# Side-chain replacements in a nanobody against a DUF1488 protein

The surface covered by this nanobody lay across several strands of its target, a DUF1488 domain-containing protein, and extended onto the adjoining loops. It presented a tryptophan and aliphatic side chains, mixed with amides and acids.

Target sequence: MSVNNIVINDNAVNDRSAHVIWFEAAAGERTIQAGVSWEVLRARFGAGVEEASLLDAYHGHRRTLHALAERKFRESHPLPVLLSSADFPSERAGR

Starting nanobody (VHH, 121 residues): ELQLVESGGGLVQAGGSLTVSCAASGFTGGFYFWGWSRQAPGKERELVAGIHFLGSITYADTVKGRFTISRDNAKNTLYLQMNSLKPEDTAMYYCARRLPDFRRGRLRDYWGQGTQVTVSG

In silico complex, binder last:
Amino acid sequence: MSVNNIVINDNAVNDRSAHVIWFEAAAGERTIQAGVSWEVLRARFGAGVEEASLLDAYHGHRRTLHALAERKFRESHPLPVLLSSADFPSERAGR
Amino acid sequence: ELQLVESGGGLVQAGGSLTVSCAASGFTGGFYFWGWSRQAPGKERELVAGIHFLGSITYADTVKGRFTISRDNAKNTLYLQMNSLKPEDTAMYYCARRLPDFRRGRLRDYWGQGTQVTVSG
């Protein structure tokens, strides 16, 4: 069932040049363009080195990744919204 | 669908300056890469300059210091200011933008039809 006149394309695009998986997410009534780096997928979401593993990690965590992209968009980041290692700080506290 | 229209080409004397423009319409999200390539007769198309989605800029070595790429987000237009032009800069200049095609699951390059720059002398 469509939600509020928004259609989200479920396909993701692996960008081998930028090392990013690009996707579309919802933010309220609009569609936003977003991405998640391969580094994040490997470090935080269990991806291996193979392209299929990157896409599997993206698809297995779509809900979380879409929510994070929406959050970053609402913090006034320009499109496309990129989820990179800077968005996932280390658990160690810096001094 | 994204459409790119180049303009501003023409004939200019060596040592002169020229600005070419690329107006984008249809779809204008800030994805990935937006830049200029050129193709001279008998040569391969080569990247001249481009702006990546995070704002970094790349120039071909042959144009560094002479050419400046910029964009105007309000007008959705990409510019290439060409100074100190040389006869070897003579080429058809093409604007291109790389975007994901989410329906097909792949990256796609969108090209304009080109604008001719001819440097005499």

Residues were numbered sequentially along each chain, without an antibody numbering scheme. All structures and outcomes were computed predictions, and nothing was measured in a laboratory.

In the starting model, the binder's Tyr32 (CDR1), Phe53 (CDR2), Pro100 and Phe102 (both CDR3) gathered around target Trp22. Each mutant was built on, and compared with, the current lead, meaning the best design up to that point.

## Lysine in place of Arg106

The binder's Arg106, in CDR3, only grazed target Val13. The predicted effect of lysine here was to keep affinity about the same. Lysine grazed the same valine, and an exchange of positive side chains at the margin of the site presumably altered little. The starting design remained the current lead.

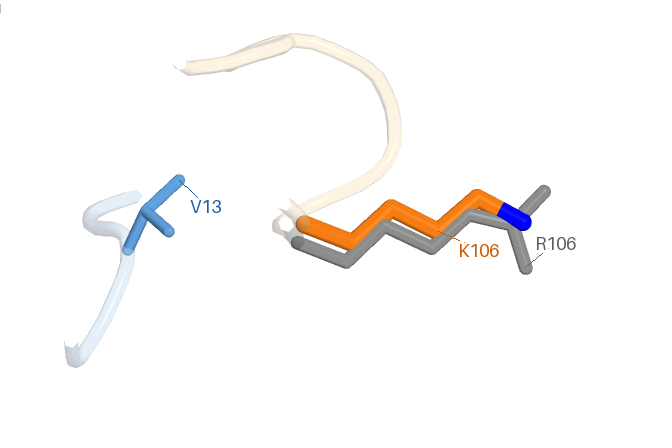
Lysine (orange) in place of Arg106 (gray), with target Val13 (blue). Each close-up shows one of several predicted models, with close polar atoms joined by dashes; the discussion ignores those that don't recur across predictions.

## Arginine in place of Leu107

The next CDR3 residue, Leu107, rested against target Val13 and Asp15. With arginine there, predicted affinity was severely compromised, and leucine was kept. No reliable bound arrangement emerged. Although arginine might have paired with Asp15, losing a compact hydrophobic contact with Val13 probably mattered more.

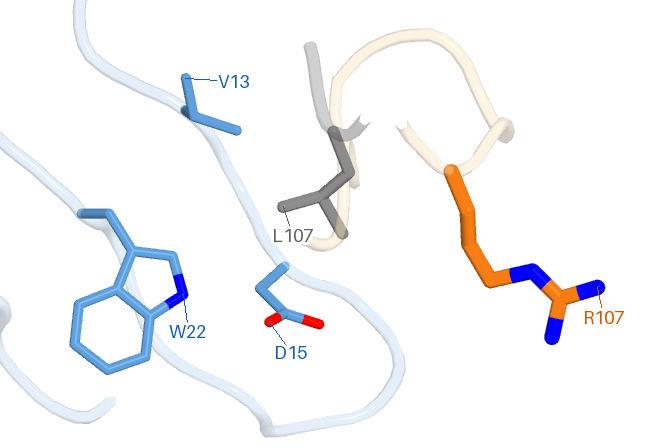
Arginine in place of Leu107, overlaid on the lead's pose, with target Val13, Asp15 and Trp22.

## Glutamate in place of Phe102

The binder's Phe102 lay against target Asn9, Val13, Trp22, Phe23 and Glu24, while backbone hydrogen bonds linked it to Asn9 and Asn11. The glutamate mutant's predicted affinity sank far below that of the current lead, which stood. The mutant could not be placed with confidence. Removing a broad ring and bringing negative charge near Glu24 were both plausible costs.

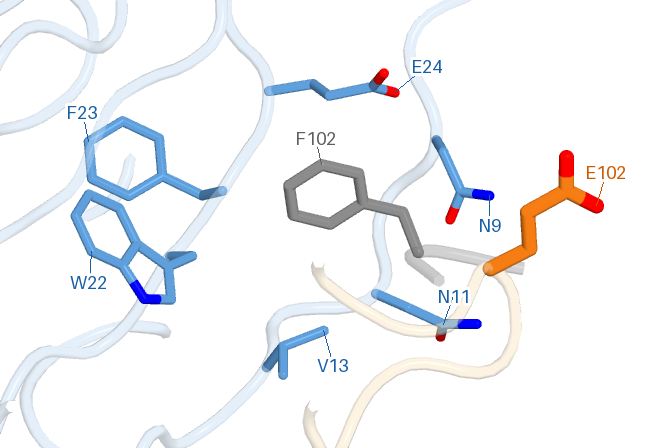
Glutamate in place of Phe102, overlaid on the lead's pose, with target Asn9, Val13, Trp22 and Glu24 among the residues shown.

## Glycine in place of Leu107

Glycine removed the binder side chain that met target Val13 and Asp15. The prediction suggested that this might render the binder less potent at binding than the current lead, and it was not adopted. The binding geometry was uncertain, but lost packing and a more flexible loop could each have contributed.

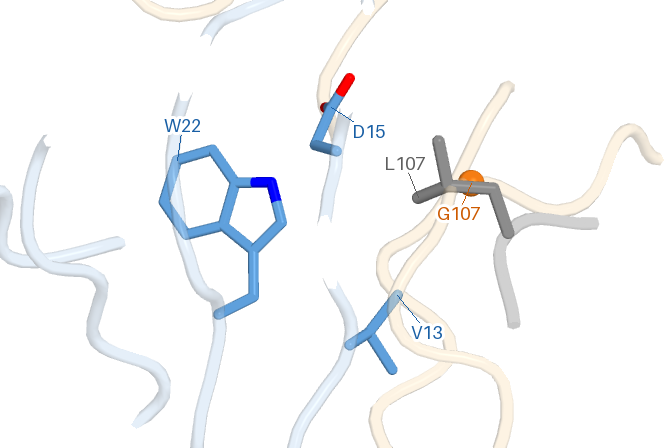
Glycine in place of Leu107, overlaid on the lead's pose, with target Val13, Asp15 and Trp22.

## Isoleucine in place of Leu107

Isoleucine matched the size and hydrophobicity of the leucine that lay on target Val13 and Asp15. This replacement was predicted to weaken binding, so leucine stayed. No dependable contacts could be assigned. Because isoleucine branches closer to the backbone, the result suggested that shape mattered here as well as hydrophobicity.

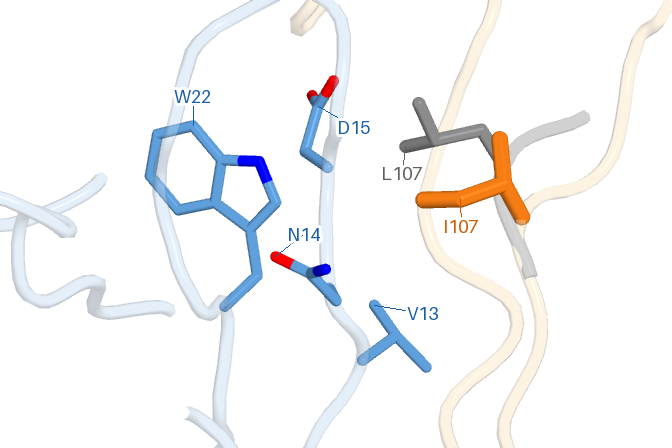
Isoleucine in place of Leu107, with target Val13, Asn14, Asp15 and Trp22.

## Aspartate in place of Pro100

The ring of the binder's Pro100 sat against target Val13 and Trp22. For the binder carrying aspartate, the modelled association was strongly disfavored relative to the current lead, and proline was retained. The model gave no trustworthy placement. Aspartate probably put a charge against a nonpolar patch while releasing proline's restraint on CDR3.

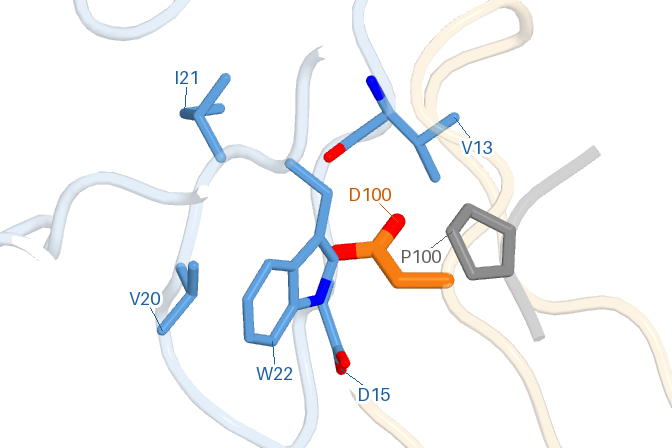
Aspartate in place of Pro100, overlaid on the lead's pose, with target Val13, Asp15, Val20, Ile21 and Trp22.

## Asparagine in place of Gly105

Gly105 of CDR3 made only glancing contact with target Asn11, Ala12 and Val13. The computed effect of asparagine was to leave affinity essentially unchanged. The new residue lay against target Asn11 and hydrogen-bonded to it, and binder Tyr32 reached target Pro80. However, binder Arg103 lost its backbone hydrogen bond to Asn11, so gains and losses may have cancelled. The replacement was not carried forward.

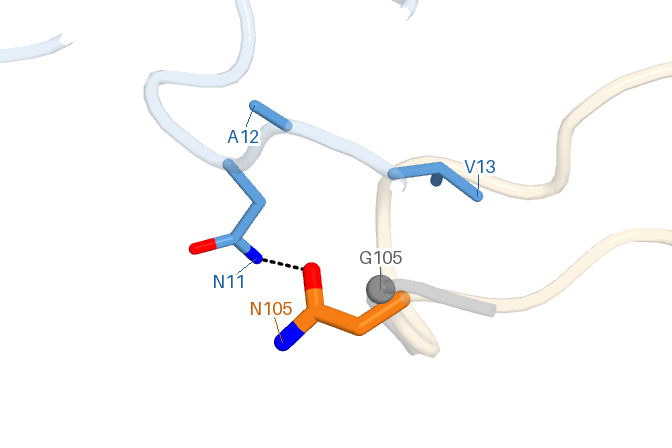
Asparagine in place of Gly105, with target Asn11, Ala12 and Val13.

## Proline in place of Leu107

Proline put a small nonpolar ring where the binder's leucine had met target Val13 and Asp15. Predicted affinity was badly compromised, and the current lead stood. No convincing complex was obtained. Proline has less reach, lacks a backbone amide hydrogen and restricts backbone angles, so it may have disturbed both packing and loop shape.

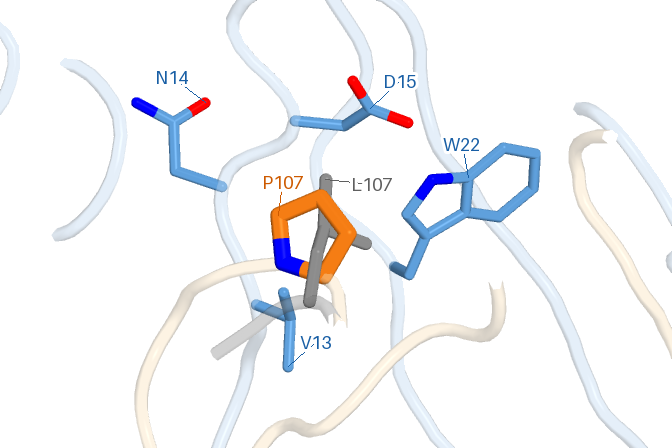
Proline in place of Leu107, overlaid on the lead's pose, with target Val13, Asn14, Asp15 and Trp22.

## Isoleucine in place of Phe102

A branched aliphatic group replaced the binder ring that spanned target Asn9, Val13 and Trp22 through Glu24. This mutant's expected affinity fell far below that of the current lead, and it was set aside. Its position on the target was unresolved. Hydrophobicity alone seemed insufficient, perhaps because isoleucine could not cover the same area as a flat ring.

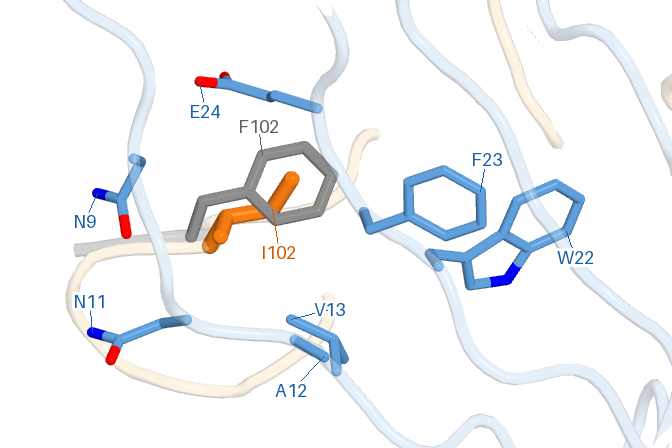
Isoleucine in place of Phe102, with target residues including Asn9, Val13, Trp22 and Glu24.

## Aspartate in place of His52

His52, in the binder's CDR2, had no consistent contact with the target. The prediction indicated that aspartate might make the binder more potent at binding, and this mutant became the current lead. Asp52 had no consistent contact either, but neighboring Phe53 now met target Ala18, and binder Tyr32 met target Pro80. The benefit was probably indirect, arising from how the loops were positioned.

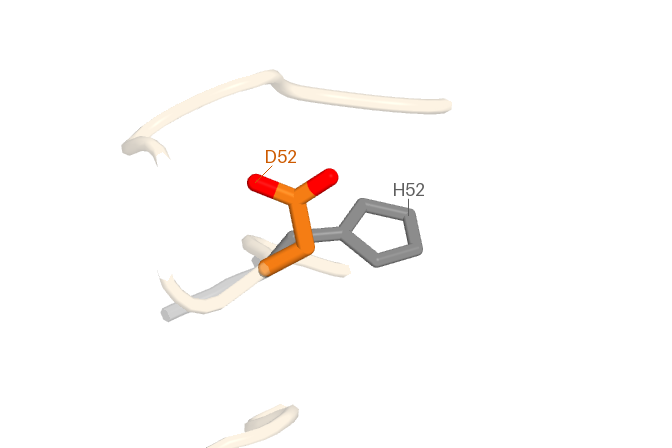
Aspartate in place of His52, with no target residue near enough to be drawn.

## Methionine in place of Phe31

Phe31, in CDR1, only brushed target Leu79 and Pro80. Methionine was predicted to strengthen binding, and it joined Asp52 in the current lead. The backbone of Met31 formed a hydrogen bond with that of target Leu79. Target Gln33 also gained a hydrogen bond with binder Tyr32 and packing from binder Phe102. Since Met31 bonded through its main chain, its more flexible side chain may simply have let CDR1 settle closer.

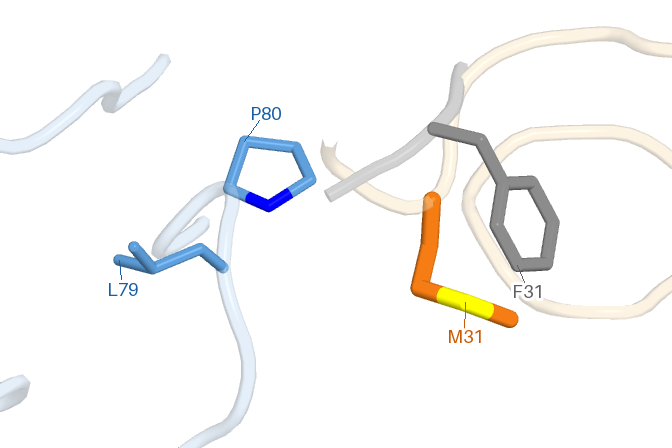
Methionine in place of Phe31, with target Leu79 and Pro80.

## Phenylalanine in place of Asp101

The binder's Asp101, between Pro100 and Phe102, scarcely reached target Val13. With phenylalanine there, predicted association was heavily disfavored relative to the current lead, so aspartate was kept. No reliable complex was modelled, and the slight original contact did not explain the loss. Aspartate may have helped hold CDR3 in shape.

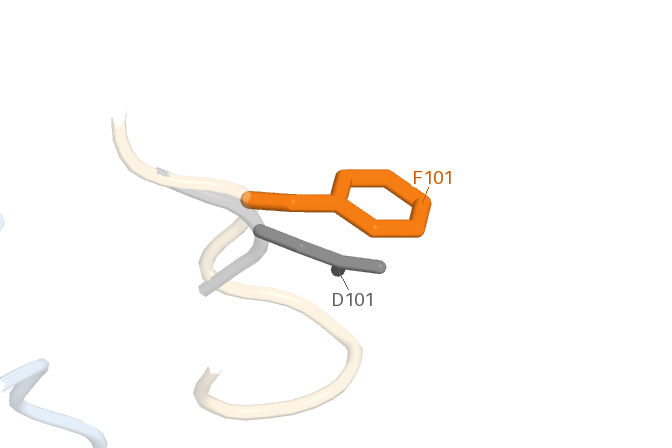
Phenylalanine in place of Asp101, with no target residue near enough to be drawn.

## Glutamine in place of Arg98

Arg98, near the base of CDR3, lightly touched target Ser17. The predicted effect of glutamine was to lower affinity sharply, and it was not adopted. The mutant's placement was uncertain, and target contacts again offered little explanation. Arginine's charge or length possibly supported the loop from within the binder.

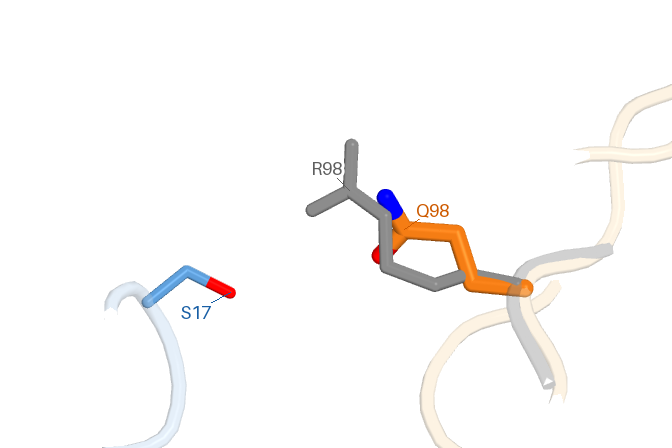
Glutamine in place of Arg98, overlaid on the lead's pose, with target Ser17.

## Lysine in place of Phe53

In the current lead, binder Phe53 nestled against target Ala18, Val20, Trp22 and Leu82. With lysine, computed affinity was greatly compromised, and phenylalanine stayed. New contacts could not be read with confidence. This hydrophobic patch probably offered nothing to compensate for burying a charge and losing the ring.

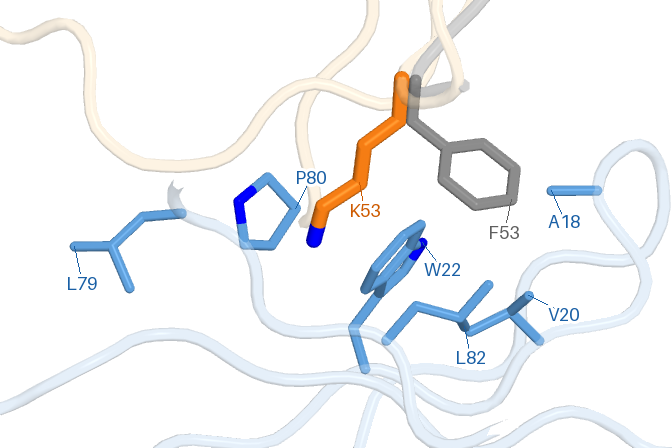
Lysine in place of Phe53, overlaid on the lead's pose, with target residues including Ala18, Val20, Trp22 and Leu82.

## Arginine in place of Phe102

Binder Phe102 now touched target Gln33 in addition to its earlier partners, Trp22 and Glu24 among them. The arginine mutant's predicted affinity dropped far below that of the current lead, which was retained. No credible binding mode appeared. Any attraction to Glu24 apparently failed to make up for the missing ring, in keeping with the glutamate and isoleucine results.

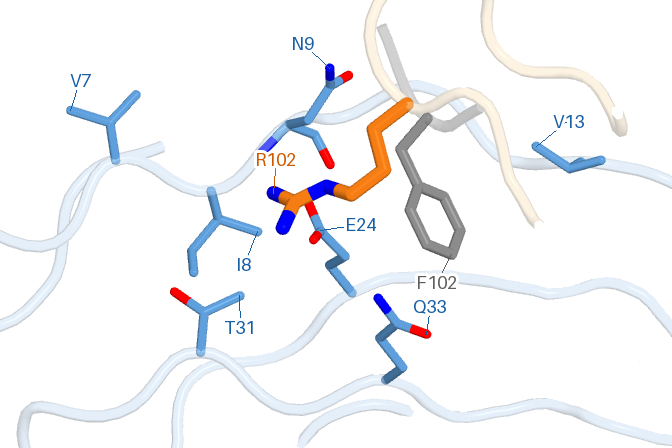
Arginine in place of Phe102, overlaid on the lead's pose, with target residues including Asn9, Val13, Glu24 and Gln33.

## Methionine in place of Tyr32

The binder's Tyr32 lay against target Trp22, Gln33 and Pro80 and hydrogen-bonded to Gln33. Methionine was predicted to weaken binding greatly, and tyrosine was kept. Met32 still reached Trp22 and Pro80 but no longer engaged Gln33, and the backbone bond between binder Met31 and target Leu79 disappeared. Tyrosine thus seemed both to grip the target and to position its neighbor.

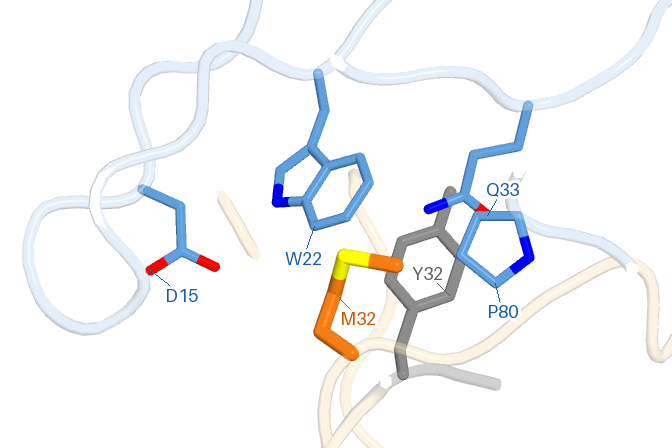
Methionine in place of Tyr32, with target Asp15, Trp22, Gln33 and Pro80.

## Methionine in place of Trp34

Trp34, in the binder's CDR1, made no persistent target contact. For the binder carrying methionine, predicted association was favored over that of the current lead, and the replacement was carried forward. Met34 made no persistent contact either, so the interface did not explain the gain. A smaller side chain may have eased packing beneath the loops.

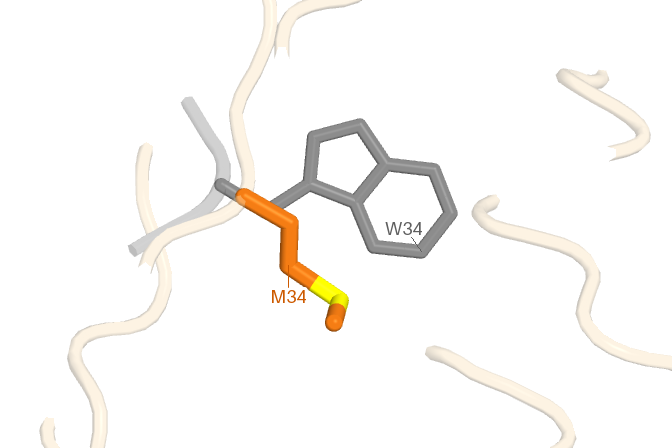
Methionine in place of Trp34, with no target residue near enough to be drawn.

## The final design and the target's preferences

The best design combined methionine in place of Phe31, methionine in place of Trp34 and aspartate in place of His52. Its predicted binding was far better than that of the start, although the modelled interface was only moderately confident.

Final sequence: ELQLVESGGGLVQAGGSLTVSCAASGFTGGMYFMGWSRQAPGKERELVAGIDFLGSITYADTVKGRFTISRDNAKNTLYLQMNSLKPEDTAMYYCARRLPDFRRGRLRDYWGQGTQVTVSG

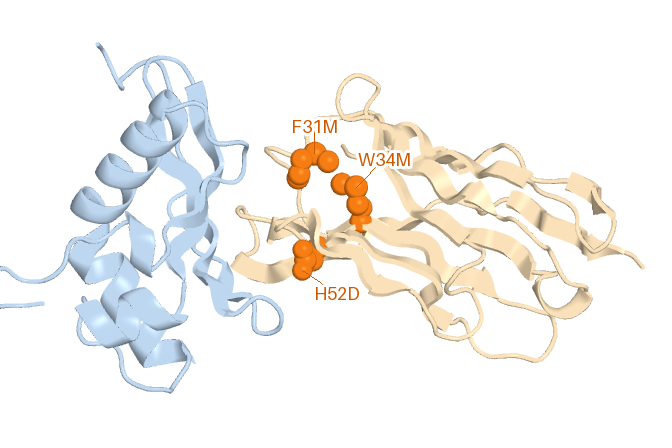
The final complex, with the target pale blue, the binder pale orange and the side chains of binder Met31, Met34 and Asp52 as orange spheres.

The predictions favored a binder that surrounded target Trp22 and Val13 with rings and well-fitted nonpolar groups. In CDR3, this meant proline at 100, phenylalanine at 102 and leucine at 107, with backbone hydrogen bonds tying positions 102 and 103 to target Asn11. Phenylalanine at binder position 53 covered target Ala18, Val20 and Leu82, while tyrosine at 32 supplied both a ring for Trp22 and a hydrogen bond to target Gln33.

Around this core, the predictions favored methionine at binder position 31, whose backbone met target Leu79, along with methionine at 34 and aspartate at 52, which apparently acted indirectly. Asparagine at 105 and lysine at 106 were tolerated without benefit.

The predictions argued against putting charge at binder positions 53, 100, 102 or 107, and even against isoleucine at 102 or 107. They also favored keeping Arg98 and Asp101, whose sparse contact with the target did not make them safe to replace.